A nanobody against ribosome-binding factor A

The surface this nanobody covers on ribosome-binding factor A, from Verrucomicrobiota, is a helical face together with the edge of the strands beside it. It is rich in lysine and arginine, with histidines and serines set among them. Nothing here comes from experiment: the structures and the effects on binding are all computed predictions.

The target sequence, possibly one domain of the protein: MARSSRVNELLQREISLQLHTHFKDESPCITILAVDTAPDLRKATVYYSVIGNEEKRKAAHKFFSKHSHAIRSLVSKNVVLKYLPNFRFVFDEAQERGFHVIDILESIETED

The starting nanobody, 112 residues long: EVQLVESGGGLVQAGGSLRLSCVASGINASLEYMAWYRQPPGNERDWVATIDDDTLNYADSVKGRFTVSRDNAKNTLYLQMNSLEPEDTATYYCWDEDDNIWGQGTLVTVSS

This is the structural model for those sequences.
């Protein structure tokens, strides 16, 4: 297993834990899907999904805008890494598009 | 290295306006993912606003009164603060999310 893959799994688990424990009331519809750490370990892209409509997606984007610095700080206290990458939280549109396509197909099937 | 310098703070009466500037310099300086924070005297640093590419998010306490904008030609991020209240008294910081770099801050004092 590659070194970056091990770091990705550690960060995904720890970020998810921090959301669940320290931000439970503010992050109920957010799931951390994956972390993709750059090869130089300076930046990590954190992919997330949101269960719900566009209002919940906008709320999640605002949540990360408000708390991204605090989340990184909490993660830094709980992992042993030589360098903790900076996080960029990105909504996973592929998951949203897949869910949306299913809704369209169900609508066609029940159109009558 | 990226450096951020805030300016435009000062003393203003309640109801007044100020525009803060944050000038980014250095190789690869970018204004795509930036935020404003503020630290009231004797309190923790609070999130004010974020620009994420072209998406803007504001704290509820400043929504409708503060506006973030940027001038990429000048590498400058702005915070236009209108209808200032004594509760807005704080040292204001800009933050570069990608590099995790803070400016030195600019003090805003709002008197009644």
């Amino acid at each position: 297993m590659a070194r970056s893959s091990r770091v990705n799994e550690l960060l995904q688990r720890e970020i998810s834990l921090q959301l669940h424990t320290h931000f439970k009331d503010e992050s109920p519809c957010i799931t951390i899907l994956a972390v993709d750490t750059a090869p130089d370990l300076r930046k990590a892209t954190v992919y997330y999904s949101v269960i719900g409509n566009e209002e919940k997606r906008k709320a999640a984007h605002k949540f990360f805008s408000k708390h991204s610095h605090a989340i990184r700080s909490l993660v830094s206290k709980n992992v042993v890494l030589k360098y903790l990458p900076n996080f960029r939280f990105v909504f996973d549109e592929a998951q949203e598009r897949g869910f949306h396509v299913i809704d369209i197909l169900e609508s066609i099937e029940t159109e009558d | 290295e990226v450096q951020l310098v805030e300016s435009g703070g000062g003393l203003v009466q309640a109801g007044g306006s100020l525009r803060l500037s944050c000038v980014a310099s250095g190789i690869n300086a970018s204004l795509e993912y930036m935020a404003w924070y503020r630290q009231p005297p004797g309190n923790e640093r609070d999130w004010v606003a974020t620009i994420d590419d072209d998406t803007l998010n504001y704290a509820d306490s400043v929504k409708g009164r503060f506006t973030v904008s940027r001038d990429n030609a000048k590498n400058t991020l702005y915070l236009q603060m209108n209808s200032l209240e004594p509760e807005d008294t704080a040292t204001y910081y800009c933050w570069d999310e990608d590099d995790n770099i803070w400016g030195q801050g600019t003090l805003v004092t709002v008197s009644s």

Numbering runs sequentially along each chain rather than by an antibody scheme. At the start, the binder's CDR2 and framework Trp47 lie along the target's helical His61, Lys62, Ser65 and Lys66, and framework Asp60 pairs with Lys62. The binder's Trp95 and Trp102 rest against the target's His69. On the strand side, Tyr33 of CDR1 meets the target's Arg88, while Asp98 of CDR3 reaches Lys43, Asn86 and Arg88. Each trial makes substitutions in the running best and is compared with it.

The first trial is N57D+N100D. In CDR2, Asn57 hydrogen bonds to the target's His61 and Ser65 and lies against Lys62; in CDR3, Asn100 only grazes His69, Arg72 and Asn86. The model expects binding to rise sharply, and this becomes the running best. Asp57 keeps the hydrogen bonds and fits more closely against His61, while Asp100 forms a salt bridge with Arg72. Adding negative charge without changing shape plausibly suits so basic a surface, though the two contributions cannot be separated.

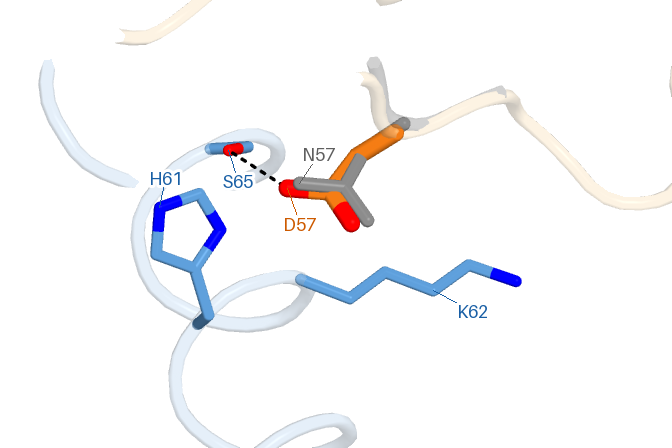
N57D beside the target's His61, Lys62 and Ser65, with the old side chain gray, the new one orange and target residues blue. Each close-up shows one of several predicted models, with close polar atoms joined by dashes; some don't hold up in repeat predictions, and the text doesn't count them.

Next comes Y33D+D98S. Tyr33 lies against the target's Arg88, and Asp98 touches Lys43 and hydrogen bonds through its backbone to Asn86. Predicted binding is much weaker, and the pair is dropped. The variant has no reliable placement on the target, so there are no new contacts to read. Losing an aromatic ring and a well-placed acid together may leave too little to hold the strands.

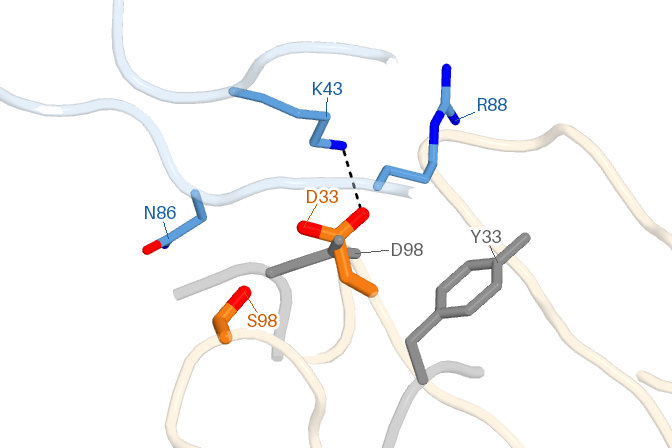
Y33D+D98S with the target's Lys43, Asn86 and Arg88.

D57L+D98Y replaces the aspartate that bonds to the target's His61 and Ser65 and the one beside Lys43 and Asn86. Swapping these in is expected to leave a far weaker binder, so both aspartates stay. The model cannot settle on a bound arrangement. Leucine has no side-chain hydrogen bonds to offer, and tyrosine is bulky and neutral; either could be responsible.

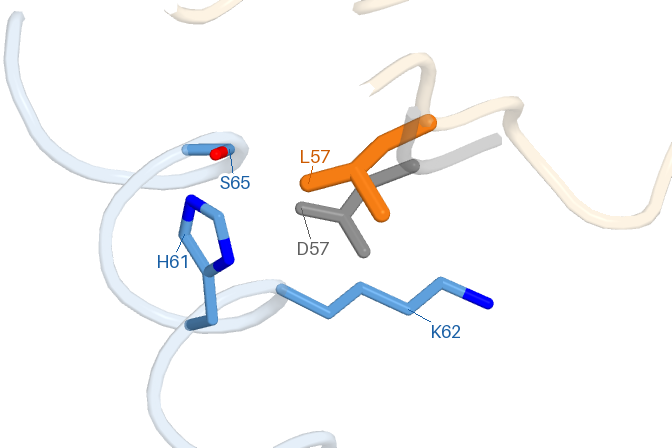
D57L with the target's His61, Lys62 and Ser65.

In N28G+T55E, Asn28 of CDR1 has no consistent contact with the target, while Thr55 of CDR2 leans on His61. The pair renders the binder stickier in the prediction and is carried forward. Gly28 remains out of contact, whereas Glu55 keeps the His61 contact and reaches the target's Arg57 to make a salt bridge. That bridge is the visible gain, but glycine could also be helping the shape of its loop.

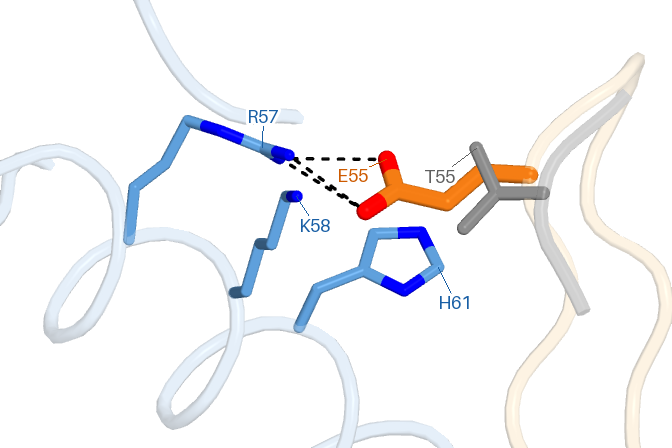
T55E with the target's Arg57, Lys58 and His61.

E55H then replaces that glutamate, with its bridge to the target's Arg57 and its contact with His61. The computed affinity drops steeply, and Glu55 is retained. No dependable complex emerges. Histidine brings a rigid ring in place of a flexible charged chain, which may sit badly beside His61.

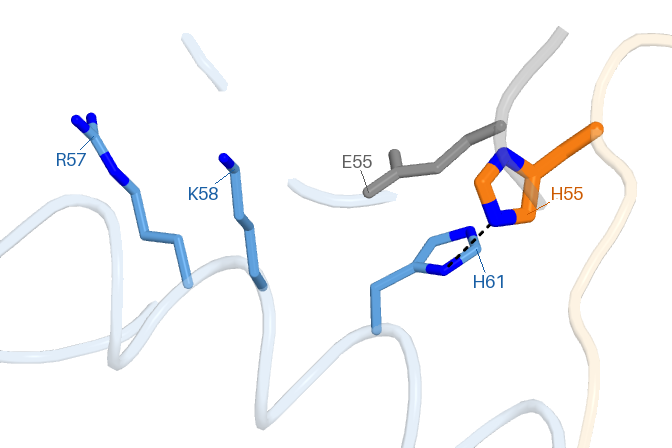
E55H with the target's Arg57, Lys58 and His61.

E55W puts the largest aromatic side chain at the same spot, between the target's Arg57 and His61. The model expects binding to fall a long way, and the running best is unchanged. The docking is again uncertain. Tryptophan can stack with arginine or histidine in principle, but nothing suggests that it does so here.

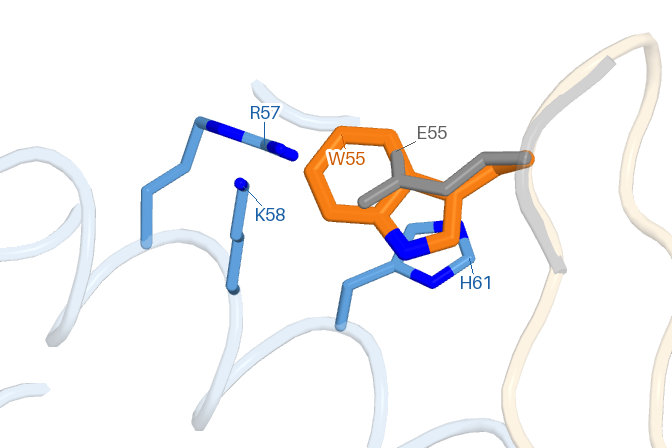
E55W, laid onto the earlier design's pose, with the target's Arg57, Lys58 and His61.

D98T changes the CDR3 aspartate alone, which in the running best forms a salt bridge with the target's Arg88 and a backbone hydrogen bond to Asn86. Binding afterwards is predicted to be much weaker, so Asp98 stays. Thr98 touches Lys43 but makes neither of those bonds, and the binder's Glu32 also loses a salt bridge with Arg88. The aspartate probably both supplies charge and steadies the surrounding contacts, which would fit the earlier losses involving this position.

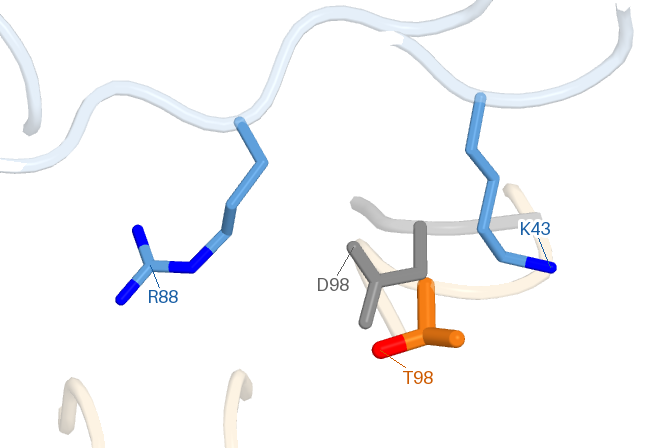
D98T with the target's Lys43 and Arg88.

T50I+E55S alters CDR2 at Thr50, which rests against the target's Ser65, and at Glu55, next to Arg57 and His61. The result is modelled as a far weaker binder and is set aside. Its position on the target is unresolved. Isoleucine may crowd Ser65, and serine is too short to reach as glutamate does, but the trial does not distinguish these effects.

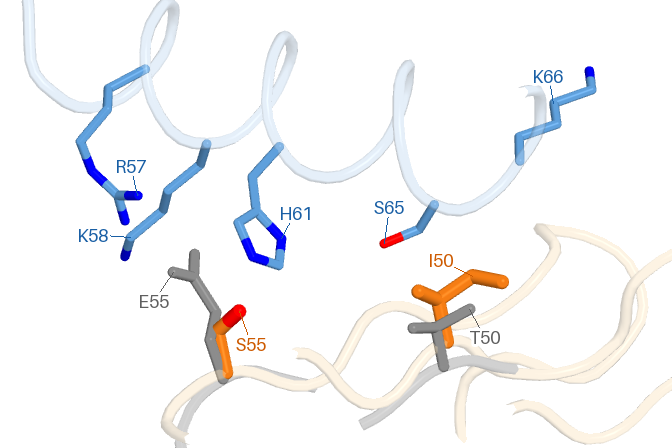
T50I+E55S, laid onto the earlier design's pose, with the target's Arg57, Lys58, His61, Ser65 and Lys66.

E55Q keeps the shape of the glutamate that meets the target's Arg57 and His61 while removing its charge. In the model this makes the binder much less sticky, and it is not adopted. There is no trustworthy complex to inspect. It is tempting to blame the missing salt bridge, but the design with neutral Thr55 docked without it, so that cannot be the whole account.

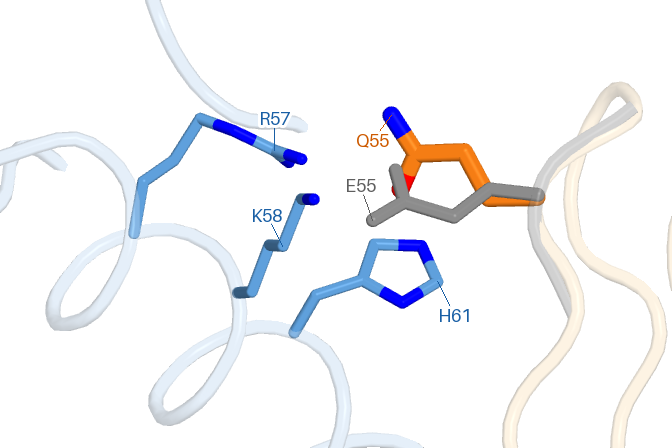
E55Q, laid onto the earlier design's pose, with the target's Arg57, Lys58 and His61.

E97Q makes the same chemical change in CDR3, where Glu97 hydrogen bonds to the target's Ser68. Predicted affinity goes up, and Gln97 joins the running best. The hydrogen bond to Ser68 persists, so the contacts do not explain the gain. Perhaps an amide serves a neutral hydroxyl just as well, while costing less to remove from water and easing repulsion in an acidic loop.

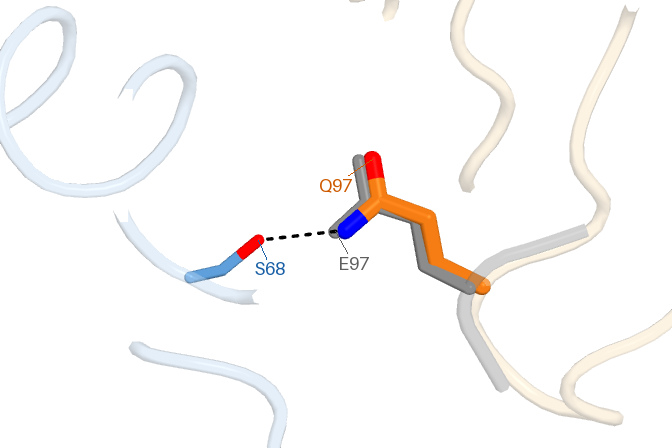
E97Q with the target's Ser68.

T50W+D98S enlarges the threonine beside the target's Ser65 and shortens the aspartate that engages Lys43, Asn86 and Arg88. The model expects a large fall in binding, and neither substitution is kept. It finds no convincing way to seat the binder. Since replacing Asp98 was costly on its own, this says little about tryptophan at 50.

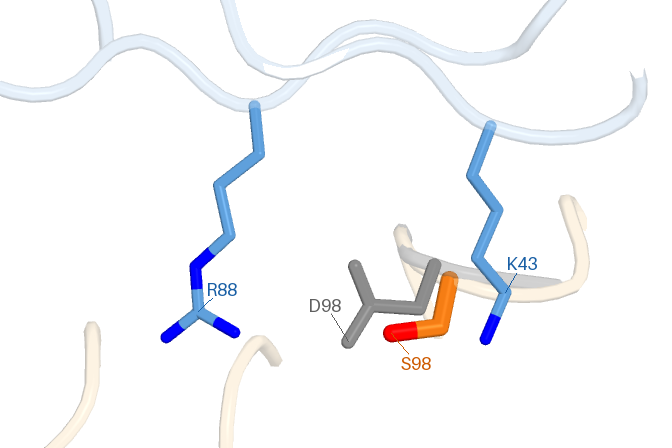
D98S, laid onto the earlier design's pose, with the target's Lys43 and Arg88.

Y33N+E55M replaces the tyrosine lying against the target's Arg88 and the glutamate at Arg57 and His61. Computed binding is weaker, so the running best stands. Asn33 hardly reaches Arg88, and Met55 keeps the His61 contact without the salt bridge. The binder's Gln97 gains a hydrogen bond to the backbone of the target's Phe87, apparently not enough to compensate. The loss could come from either site.

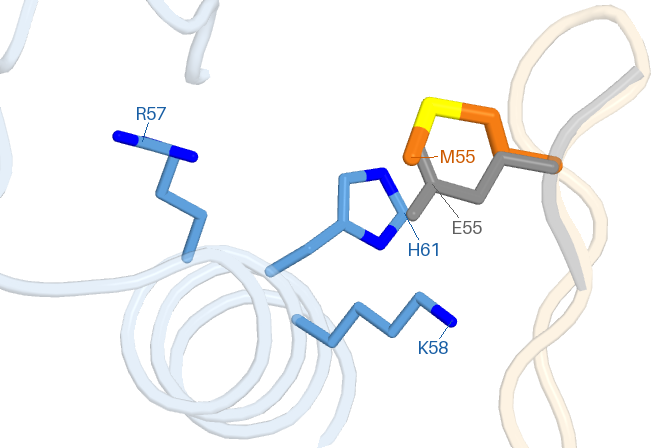
E55M with the target's Arg57, Lys58 and His61.

D57W+Y58Q changes neighbors in CDR2: Asp57, bonded to the target's His61 and Ser65, and Tyr58, whose backbone hydrogen bonds to Lys62. Swapping them in is predicted to give a much weaker binder, and the pair is discarded. Trp57 spreads over Lys58, His61 and Lys62 and still bonds to His61, but loses Ser65, while Gln58 only brushes Lys62. The binder's Trp47 loses its hydrogen bond to the Ser65 backbone, and Glu55 loses both Arg57 and His61. This looks like a loop displaced from the helix, possibly by the bulky indole.

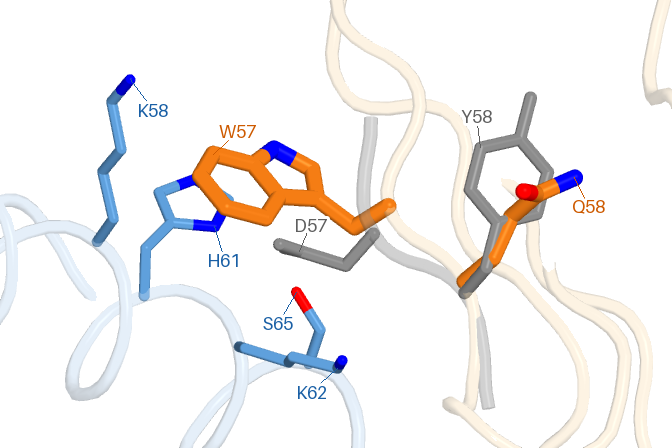
D57W+Y58Q with the target's Lys58, His61, Lys62 and Ser65.

E55K reverses the charge of the side chain that pairs with the target's Arg57 and touches His61. The modelled binder is about as sticky as before, and Glu55 stays in the running best. Lys55 keeps the His61 contact and has no salt bridge, so the bridge appears dispensable. A long, flexible chain might lie along His61 with its charge in solvent, but glutamine is similarly flexible and fared badly. The contacts do not explain the pattern at this position.

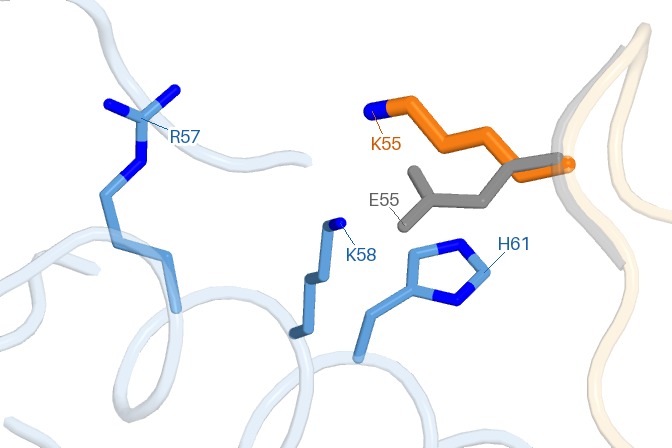
E55K with the target's Arg57, Lys58 and His61.

D57E+Y58D lengthens the acid that bonds to the target's His61 and Ser65, and puts another acid in place of the tyrosine at Lys62. Predicted affinity is down, and the pair is left behind. Glu57 keeps its hydrogen bond to His61 but not to Ser65, while Asp58 preserves the backbone bond to Lys62. Elsewhere, the binder's Glu55 trades its Arg57 bridge for a hydrogen bond to His61, Asp53 pairs with Arg88, and Gln97 bonds to the Phe87 backbone. Exact fit seems to matter more here than extra negative charge, although the loss of the tyrosine ring may also count.

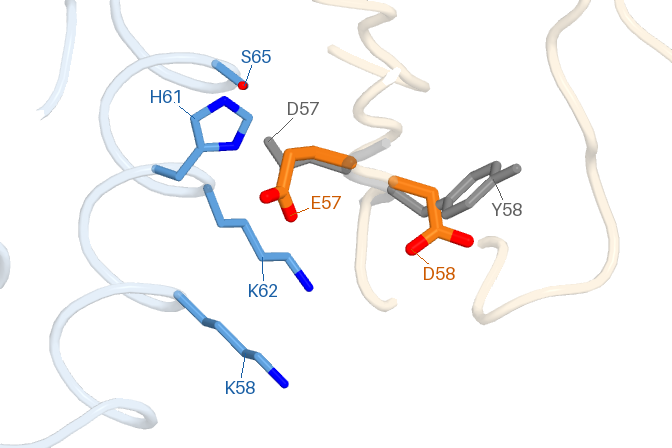
D57E+Y58D with the target's Lys58, His61, Lys62 and Ser65.

T50S removes a methyl group from the threonine against the target's Ser65. The model expects binding to hold, and Thr50 is retained. Ser50 makes only glancing contact with Ser65, suggesting that the methyl contributes little.

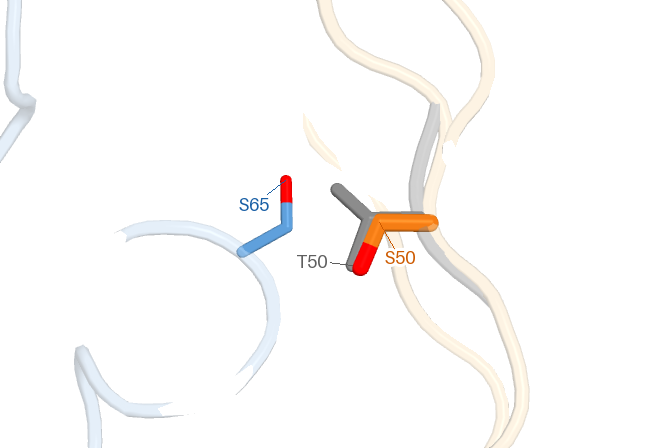
T50S with the target's Ser65.

D57F puts an aromatic ring in place of the aspartate nestled among the target's His61, Lys62 and Ser65. Predicted binding is far weaker, and Asp57 remains. The variant cannot be placed with any certainty. As a single substitution, it supports the inference from leucine, tryptophan and glutamate that this site prefers a short polar side chain able to bond to both His61 and Ser65.

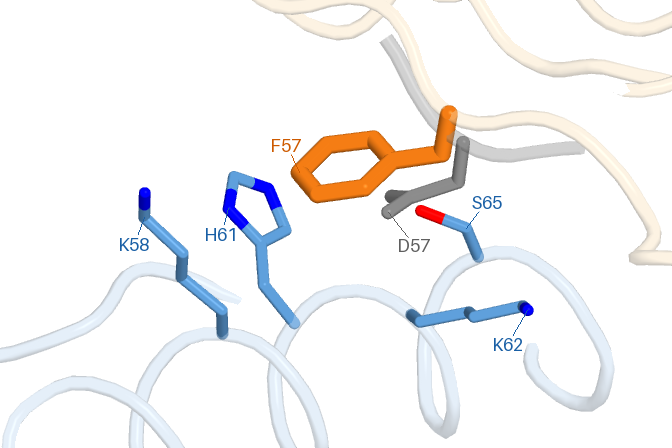
D57F with the target's Lys58, His61, Lys62 and Ser65.

The best design overall is the one reached with E97Q, carrying N28G+T55E+N57D+E97Q+N100D. It is predicted to bind far better than the start, and its interface is modelled with confidence.

Its sequence: EVQLVESGGGLVQAGGSLRLSCVASGIGASLEYMAWYRQPPGNERDWVATIDDDELDYADSVKGRFTVSRDNAKNTLYLQMNSLEPEDTATYYCWDQDDDIWGQGTLVTVSS

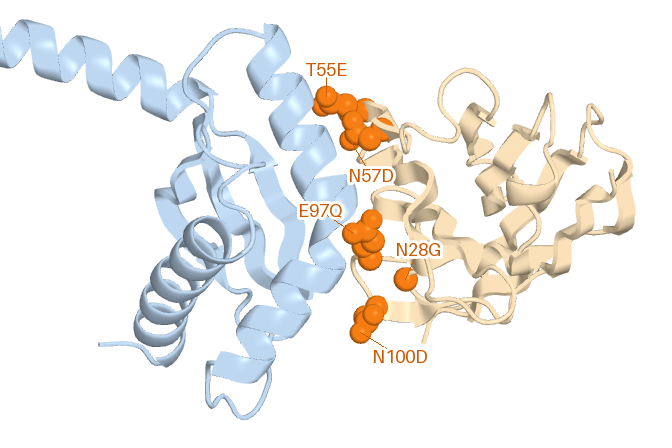
The whole final complex, with the target pale blue, the binder pale orange and the side chains that differ from the start as orange spheres.

On this target, the predictions favor short acids in particular places. The clearest are the binder's Asp57, bonding to His61 and Ser65 on the helix, and Asp98, engaging Lys43, Asn86 and Arg88 on the strands. Around them, the binder's Trp47 covers Lys62, Ser65 and Lys66, Trp95 meets His69, and Asp52 and Asp60 pair with Arg88 and Lys62, though these were never varied. Tyr33 against Arg88 and Tyr58 at Lys62 are reasonable to keep, but were changed only in pairs. Gly28 and Asp100 also arrived in pairs, and the bridge from Asp100 to Arg72 is not a steady feature of the final model.

The predictions prefer neutral glutamine to glutamate at 97, facing the target's Ser68, and accept threonine or serine at 50. At 55, beside His61, glutamate and lysine do about equally well, while histidine, tryptophan and glutamine do much worse. What they argue against is a bulky or hydrophobic residue at 57, giving up the aspartate at 98, and assuming that any added acid will help simply because the surface is basic.